# Editing a minibinder against ribonuclease VapC

The target is ribonuclease VapC from Actinomycetes, a member of a family known from bacterial toxin–antitoxin systems. Its site combines helices with neighbouring strands and loops, and the first helix of an 81-residue minibinder lies across it.

Target sequence: MIVIDCSSLVHFLLDHGTTGTAIRERVGHADTLAAPGLLDYEITSAIFGLARGRRGGKPKITEKEAAKAITDYQALALDLHPTLALWPRVRDLSSNLSAYDAHYVALAETFGVPLITSDARIERSGAARCTIETFEATTA

Starting binder: MSIEEVAFFLRVHKAMREIRADGRLSPAEKKAAIRESIYESLRITGAVLTEAEKERMAAEVAEALPEAGVTEEDVREWLNS

The predicted pose of the binder on its target:
Amino acid sequence: MIVIDCSSLVHFLLDHGTTGTAIRERVGHADTLAAPGLLDYEITSAIFGLARGRRGGKPKITEKEAAKAITDYQALALDLHPTLALWPRVRDLSSNLSAYDAHYVALAETFGVPLITSDARIERSGAARCTIETFEATTA
Amino acid sequence: MSIEEVAFFLRVHKAMREIRADGRLSPAEKKAAIRESIYESLRITGAVLTEAEKERMAAEVAEALPEAGVTEEDVREWLNS
Repeated sequence: MIVIDCSSLVHFLLDHGTTGTAIRERVGHADTLAAPGLLDYEITSAIFGLARGRRGGKPKITEKEAAKAITDYQALALDLHPTLALWPRVRDLSSNLSAYDAHYVALAETFGVPLITSDARIERSGAARCTIETFEATTA
Repeated sequence: MSIEEVAFFLRVHKAMREIRADGRLSPAEKKAAIRESIYESLRITGAVLTEAEKERMAAEVAEALPEAGVTEEDVREWLNS
């Protein structure tokens, strides 16, 4: 089992380069892919944001690519877990992490499994009691 | 791996966990149920793979899922079924 966050799942679904390839290889050798239930909301928000363009920005993907990304996400059949009961640990982690990131870390800690992320700040915070596996884009 | 290959492995691993946990099944029944699950998942996945992806997947499945006795030749056949 591994826990995955929204940042790395976006790369998994949409990044055809080195980072996306590395994440797909890592996930493809796991027996279970788990996340907090809030991932449904974050991943749809992220994908629709890429398709519509953000304030002042252009669309990064087509609507067809966005629909495929959602369909592919559904096909992964992630084990989604309620995490509100973890709120005491989420509160403590929130001193160093966003509340959203804290839910992912708290879930991974509870299962005793790695968290897969593309956000290097989570690992650098030193707040997690679980293994953090960071997959970030190489600077070109 | 492609997204379709990753989705295949996650689905099969989930099915195998459920089958292994079924206390009503004999070891032979578990093996047969796991083989059937792999067959159905390969048939569905094979409909969306290129020939190159099918060949790569045949080797990976045979290596990763040896307990069901599924050969690389079985996987190639089932991907094209």

Every structure and outcome here is computed, and none comes from a binding measurement. Each variant applies its edits to the reference, the best binder so far, which is initially the starting design.

## Helix 1 and its surroundings

Binder A7 rests against target A75, and binder L10 against target T32, L33 and L76. Is binding stronger or weaker with A7D+L10Y?

Prediction: Much weaker. No reliable bound arrangement emerges. A charge and a bulky ring may both suit this largely nonpolar patch poorly.

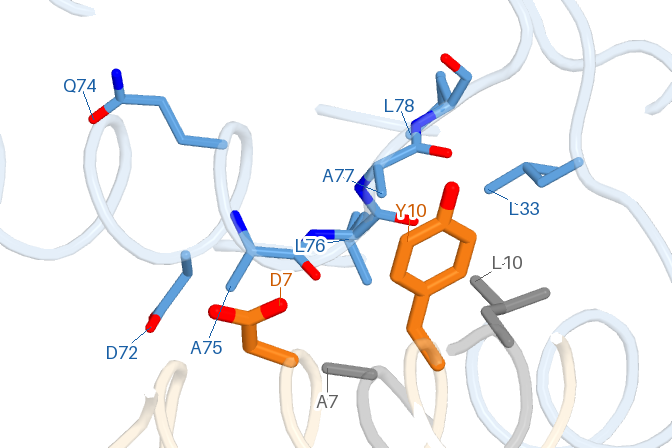
A7D+L10Y overlaid on the reference pose near target L33, A75 and L76, with old side chains gray, new ones orange and target residues blue. These views use one predicted model apiece and draw its polar contacts as dashes; the text counts only contacts that most of the models share.

Binder M1 touches target G28 and H29 and makes a backbone hydrogen bond to E25; binder I3 meets target F12, L13 and D72. Is M1Y+I3R the better binder?

Prediction: No, it is worse. Y1 keeps methionine's contacts, while R3 adds a salt bridge to target D72 and a hydrogen bond to the L13 backbone. Repulsion from nearby target K68 may offset these gains.

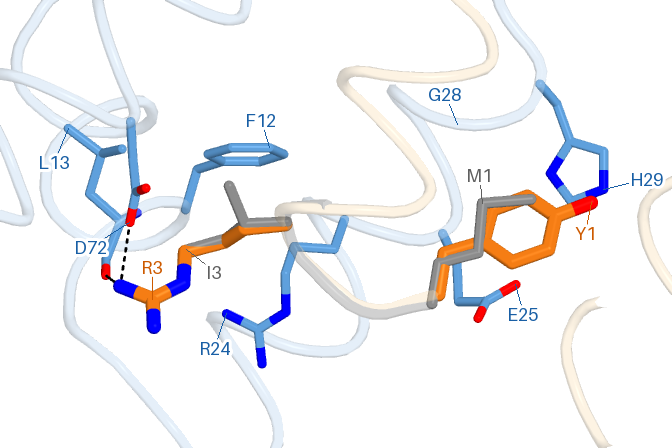
M1Y+I3R beside target F12, L13, E25 and D72.

Binder F9 grazes target G28, and binder R17 hydrogen-bonds to target T32 and the D31 backbone. Does F9Y+R17Y bind worse than the reference?

Prediction: Yes, it is worse. Y9 stays peripheral and Y17 finds no lasting partner, so the lost arginine bonds are the likely cost.

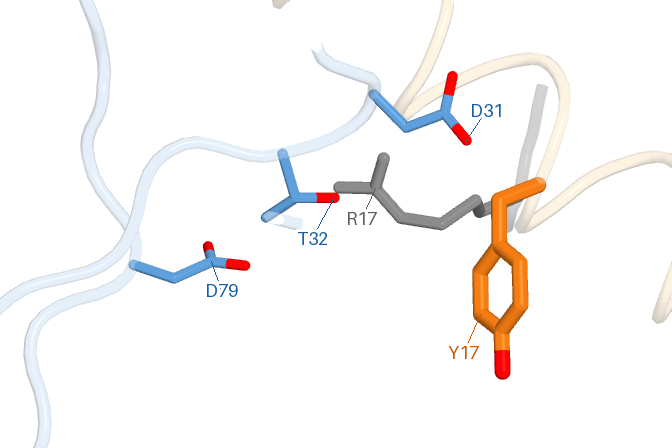
R17Y near target D31, T32 and D79.

Binder V6 nestles among target F12, R24, V27 and G28; binder M57, in helix 3, has no steady target contact. Would V6R+M57L disrupt binding?

Prediction: Yes, severely. The binder cannot be placed with confidence. Arginine is probably too long and polar for the space valine fills.

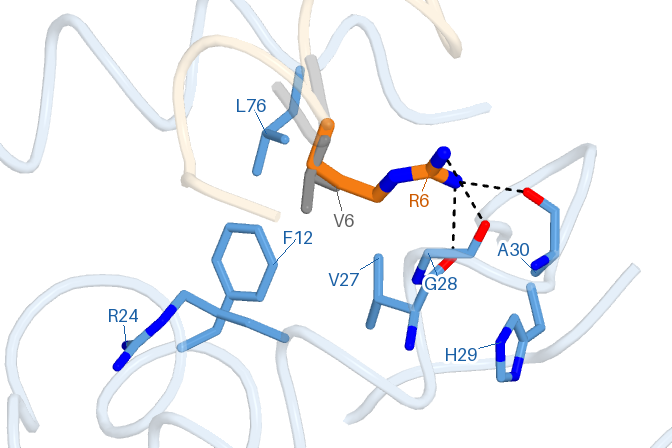
V6R among target F12, R24, V27 and G28.

What does A7Y+R17N do to the interaction, given that alanine touches target A75 and arginine bonds to target D31 and T32?

Prediction: It loosens it greatly. Y7 hydrogen-bonds to the target A75 backbone, but N17 only brushes D31, and binder L10 loses target T32 and L76. New hydrogen bonds elsewhere suggest a shifted binder and do not appear to compensate.

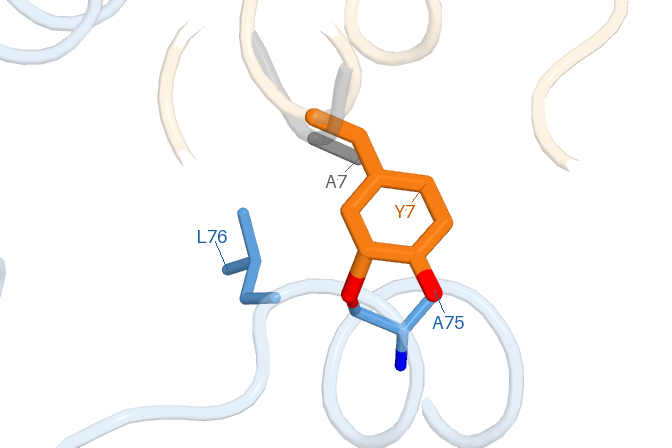
A7Y beside target A75 and L76.

V6Y+R11Y replaces the valine against target F12 and G28 and an arginine that skims target A75. Does it bind less or more avidly?

Prediction: Far less avidly, with no dependable pose. As with arginine, crowding at binder position 6 is plausible, although R11Y may contribute.

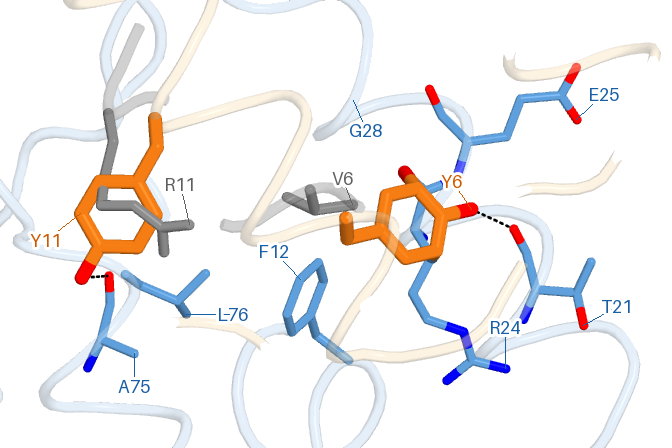
V6Y+R11Y with target F12, R24, G28 and A75.

## The binder's N-terminal end

Binder M1 lies by target E25, G28 and H29, and binder I3 by target F12, L13 and D72. Which word fits binding by M1H+I3W: stronger or weaker?

Prediction: Weaker, by a wide margin. W3 reaches target A75 but leaves L13, and binder E4 loses its salt bridge to target K68. The large ring may displace this end of the helix.

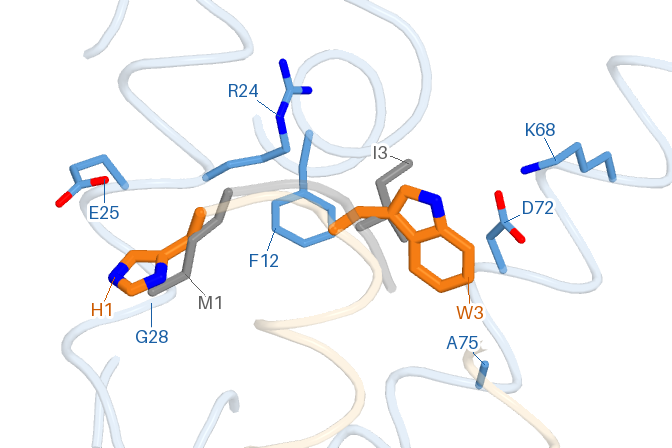
M1H+I3W near target F12, E25, K68 and A75.

Binder I3 and V6 both press on target F12. Does I3Y+V6T make a better binder?

Prediction: No, a much worse one. Y3 hydrogen-bonds to the target D72 backbone but loses L13, while T6 gives up target R24 and G28. The bridge from binder E4 to target K68 also disappears. Added polar contacts seem a poor exchange for the original fit.

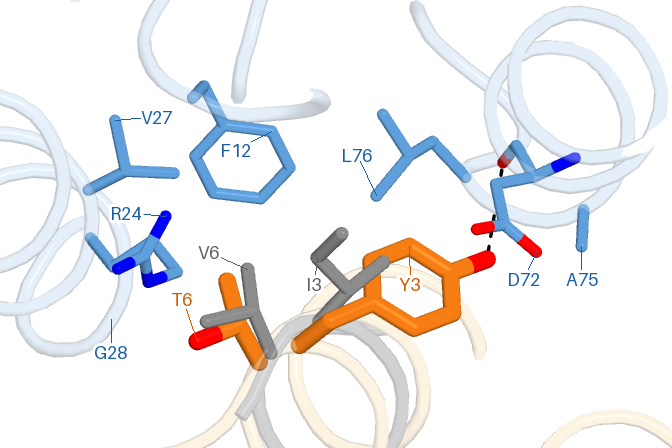
I3Y+V6T against target F12, V27, D72 and L76.

S2W+I3N changes a serine that grazes target R24 and the isoleucine on target F12, L13 and D72. Is it worse at binding than the reference?

Prediction: Yes, far worse. W2 remains marginal, and N3 hydrogen-bonds to target D72 and the L13 backbone. Those bonds probably cannot repay the cost of taking an amide out of water and losing hydrophobic surface.

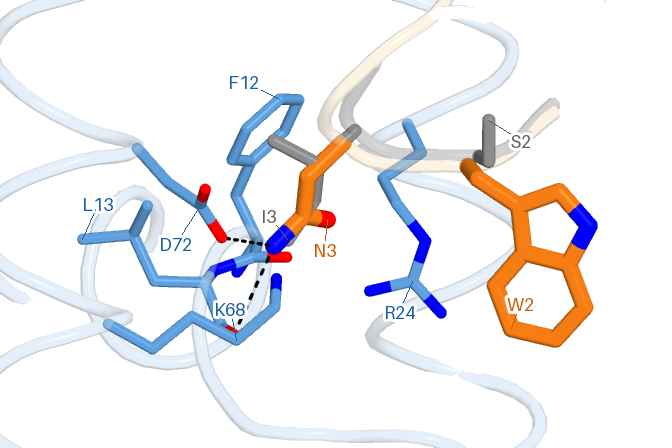
S2W+I3N near target F12, L13, R24 and D72.

Binder M1 contacts target E25, G28 and H29, whereas binder P66, in helix 3, has no lasting target partner. Would M1Q+P66A disrupt binding?

Prediction: No, it enhances binding, and this variant becomes the reference. Q1 makes only glancing contact. Binder R11 now rests on target A75 and hydrogen-bonds to its backbone, and binder A7 takes over target L76 from L10. Replacing proline may steady helix 3, but neither edit is tested alone.

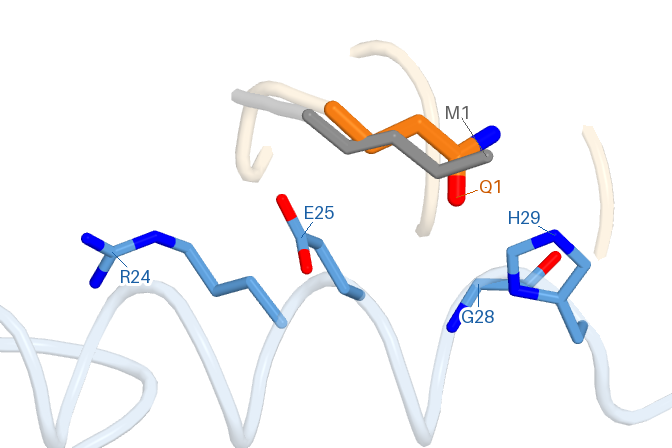
M1Q beside target R24, E25, G28 and H29.

## The middle of helix 1

In this reference, binder R11 engages target A75 and A77, and binder K14 forms a salt bridge with target D79. What does R11M+K14M do to the interaction?

Prediction: It loosens it sharply, leaving no trustworthy pose. Methionine is long but offers neither a charge nor a hydrogen-bond donor, which may explain the loss.

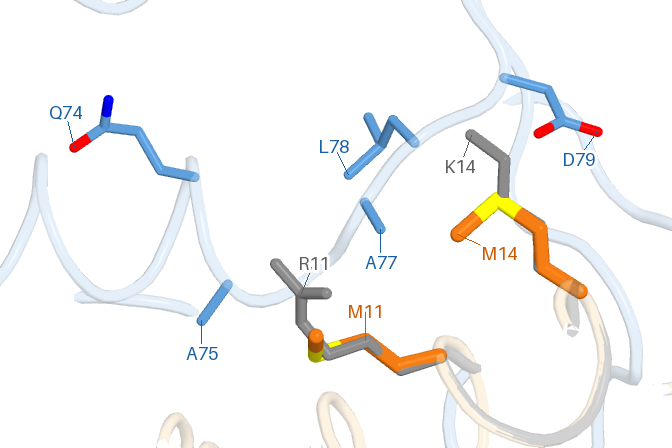
R11M+K14M overlaid on the reference pose near target A75, A77 and D79.

Binder R11 bonds to the target A75 backbone, and binder H13 leans on target D31. Does R11S+H13F bind less or more avidly?

Prediction: Much less avidly. Its placement is uncertain. Serine is probably too short to replace arginine, and phenylalanine offers no polar group to the target's aspartate.

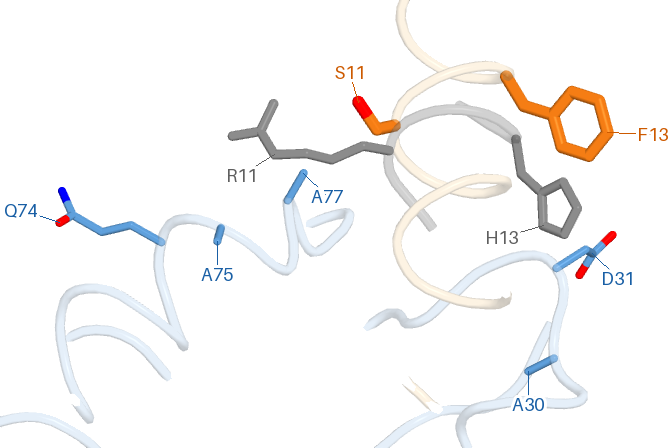
R11S+H13F overlaid on the reference pose near target D31, A75 and A77.

I3N+K14F alters the isoleucine on target F12 and L13 and the lysine paired with target D79. Is binding stronger or weaker?

Prediction: Far weaker, with no convincing complex. The variant likely sacrifices hydrophobic packing and a salt bridge together.

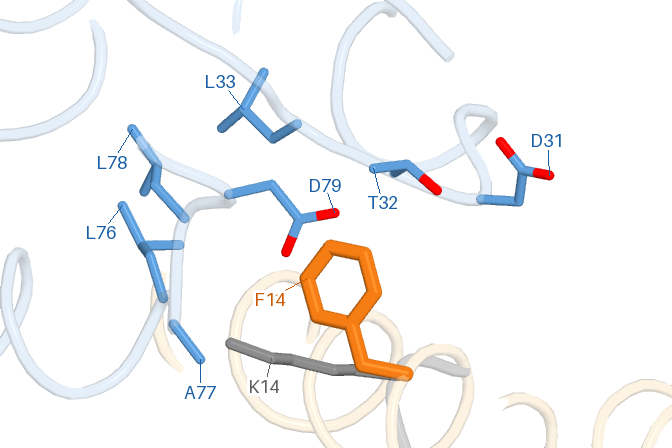
K14F overlaid on the reference pose near target T32, A77 and D79.

## Helix 3, helix 1 and the N-terminus

Binder Q1 brushes target R24, E25, G28 and H29; binder E53, in helix 3, makes no stable contact. Is Q1M+E53N the better binder?

Prediction: Yes, it is better and becomes the reference, with P66A retained. M1 regains its backbone hydrogen bond to target E25 and its contact with G28. N53 has no steady partner, so the contacts do not explain any contribution it makes.

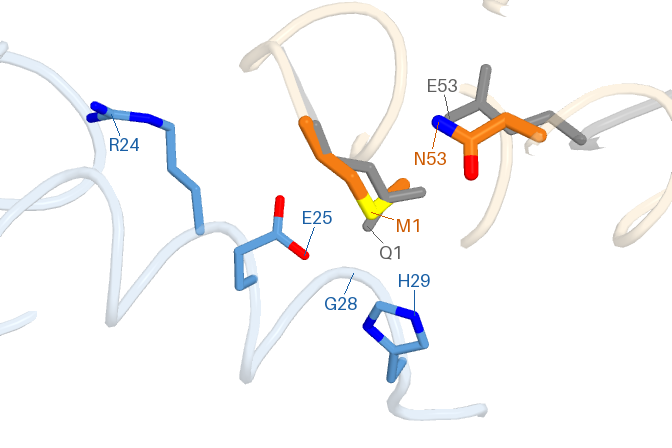
Q1M+E53N with target R24, E25, G28 and H29.

Binder L10 sits on target T32 and L33, and binder R11 on target A75 and A77. Does L10Y+R11V bind worse than the new reference?

Prediction: Yes, much worse, and no pose is reliable. Tyrosine may crowd the target strand, while valine cannot supply arginine's side-chain hydrogen bond.

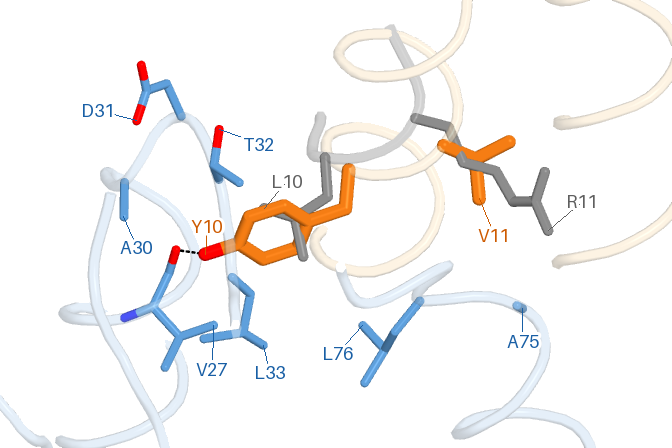
L10Y+R11V near target T32, L33, A75 and L76.

Would L10I+K14E disrupt binding by changing the leucine on target T32 and L33 and the lysine facing target D79?

Prediction: Yes, badly. No clear binding mode remains. Glutamate probably repels target D79, and the effect of isoleucine's different branching cannot be separated from that.

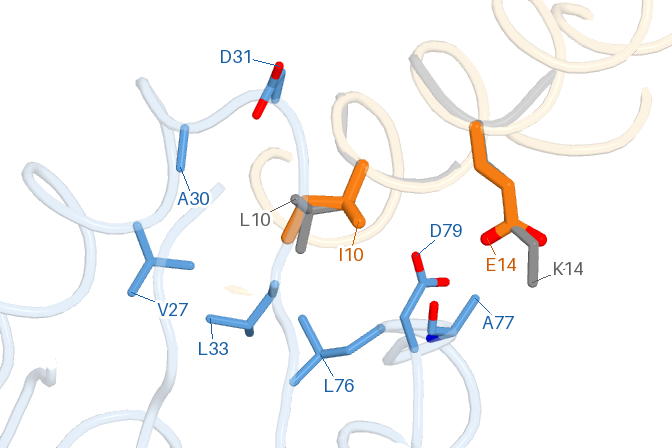
L10I+K14E overlaid on the reference pose near target L33, L76 and D79.

Binder M1 meets target E25 and G28, and binder I3 meets target F12, L13 and D72. How does M1H+I3E affect the interaction?

Prediction: It loosens it greatly, with no credible docked structure. A likely cause is a negative charge placed beside both nonpolar side chains and target D72.

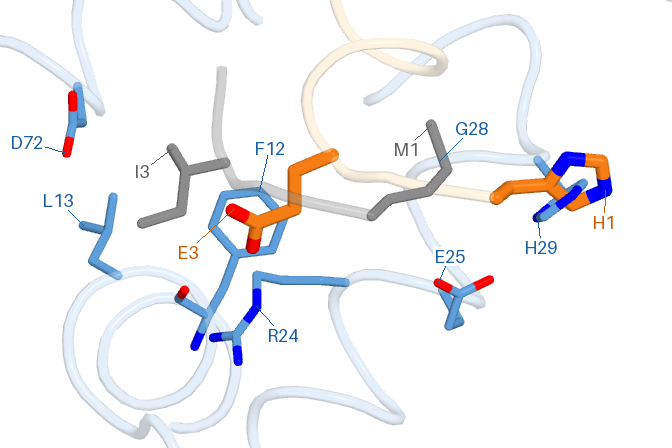
M1H+I3E overlaid on the reference pose near target F12, L13, E25 and D72.

I3T+H13E replaces the isoleucine against target F12 and L13 and the histidine against target D31. Is binding less or more avid?

Prediction: Far less avid. The pose is unresolved, but threonine offers less hydrophobic surface and glutamate may repel target D31.

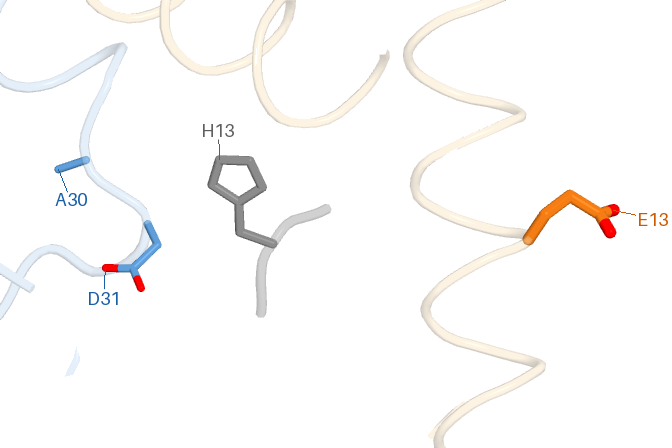
H13E overlaid on the reference pose beside target A30 and D31.

Binder I3 touches target F12, L13 and D72; binder R56, in helix 3, rests on target H29 and hydrogen-bonds to the G28 backbone. Is binding stronger or weaker with I3V+R56E?

Prediction: Weaker. V3 keeps the same partners, but E56 loses the hydrogen bond and scarcely reaches target H29. That loss is a plausible cause, though valine's smaller size may also matter.

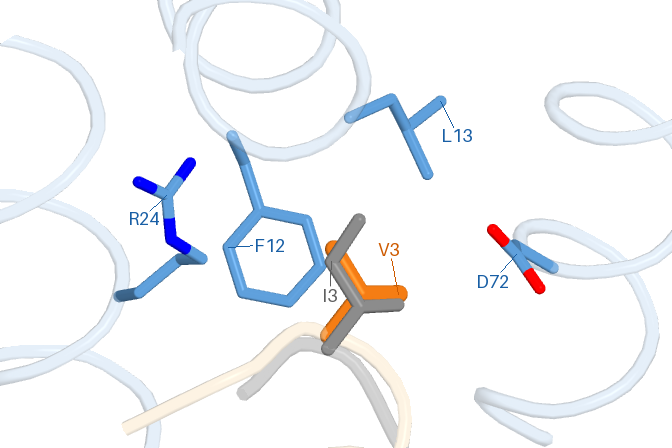
I3V beside target F12, L13, R24 and D72.

## The whole interface

The best design is the Q1M+E53N variant: MSIEEVAFFLRVHKAMREIRADGRLSPAEKKAAIRESIYESLRITGAVLTEANKERMAAEVAEALAEAGVTEEDVREWLNS

With methionine restored, it differs from the start only by E53N+P66A, yet it is predicted to bind far better, with a confidently modelled interface. Neither helix 3 residue contacts the target steadily, so the pair presumably acts indirectly, perhaps through the binder's fold or charge.

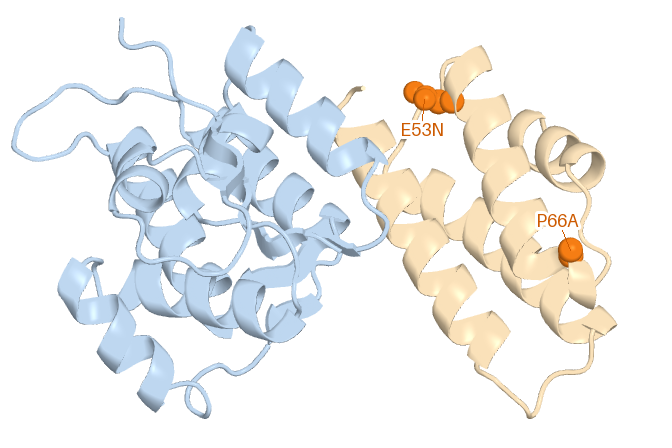
The final complex, with the target pale blue, the binder pale orange and the E53N+P66A side chains as orange spheres.

The predictions favor a helix with compact nonpolar side chains along its centre: binder I3 on target F12 and L13, V6 on target F12, V27 and G28, A7 on target A75 and L76, and L10 on target T32 and L33.

Around these, they favor long, positively charged side chains: binder R11 reaching the target A75 backbone, K14 and R17 pairing with target D79, R17 also bonding to target D31 and T32, and R56 reaching the target G28 backbone. Binder M1, E4 and H13 complete the rim at target E25, K68 and D31, respectively.

Because the edits come in pairs, lessons about single positions remain inferences. The predictions favor keeping N53 and A66 together, and avoiding bulky rings or polar groups at the central positions, acids at binder positions 13, 14 and 56, and removal of the basic side chains that grip the target.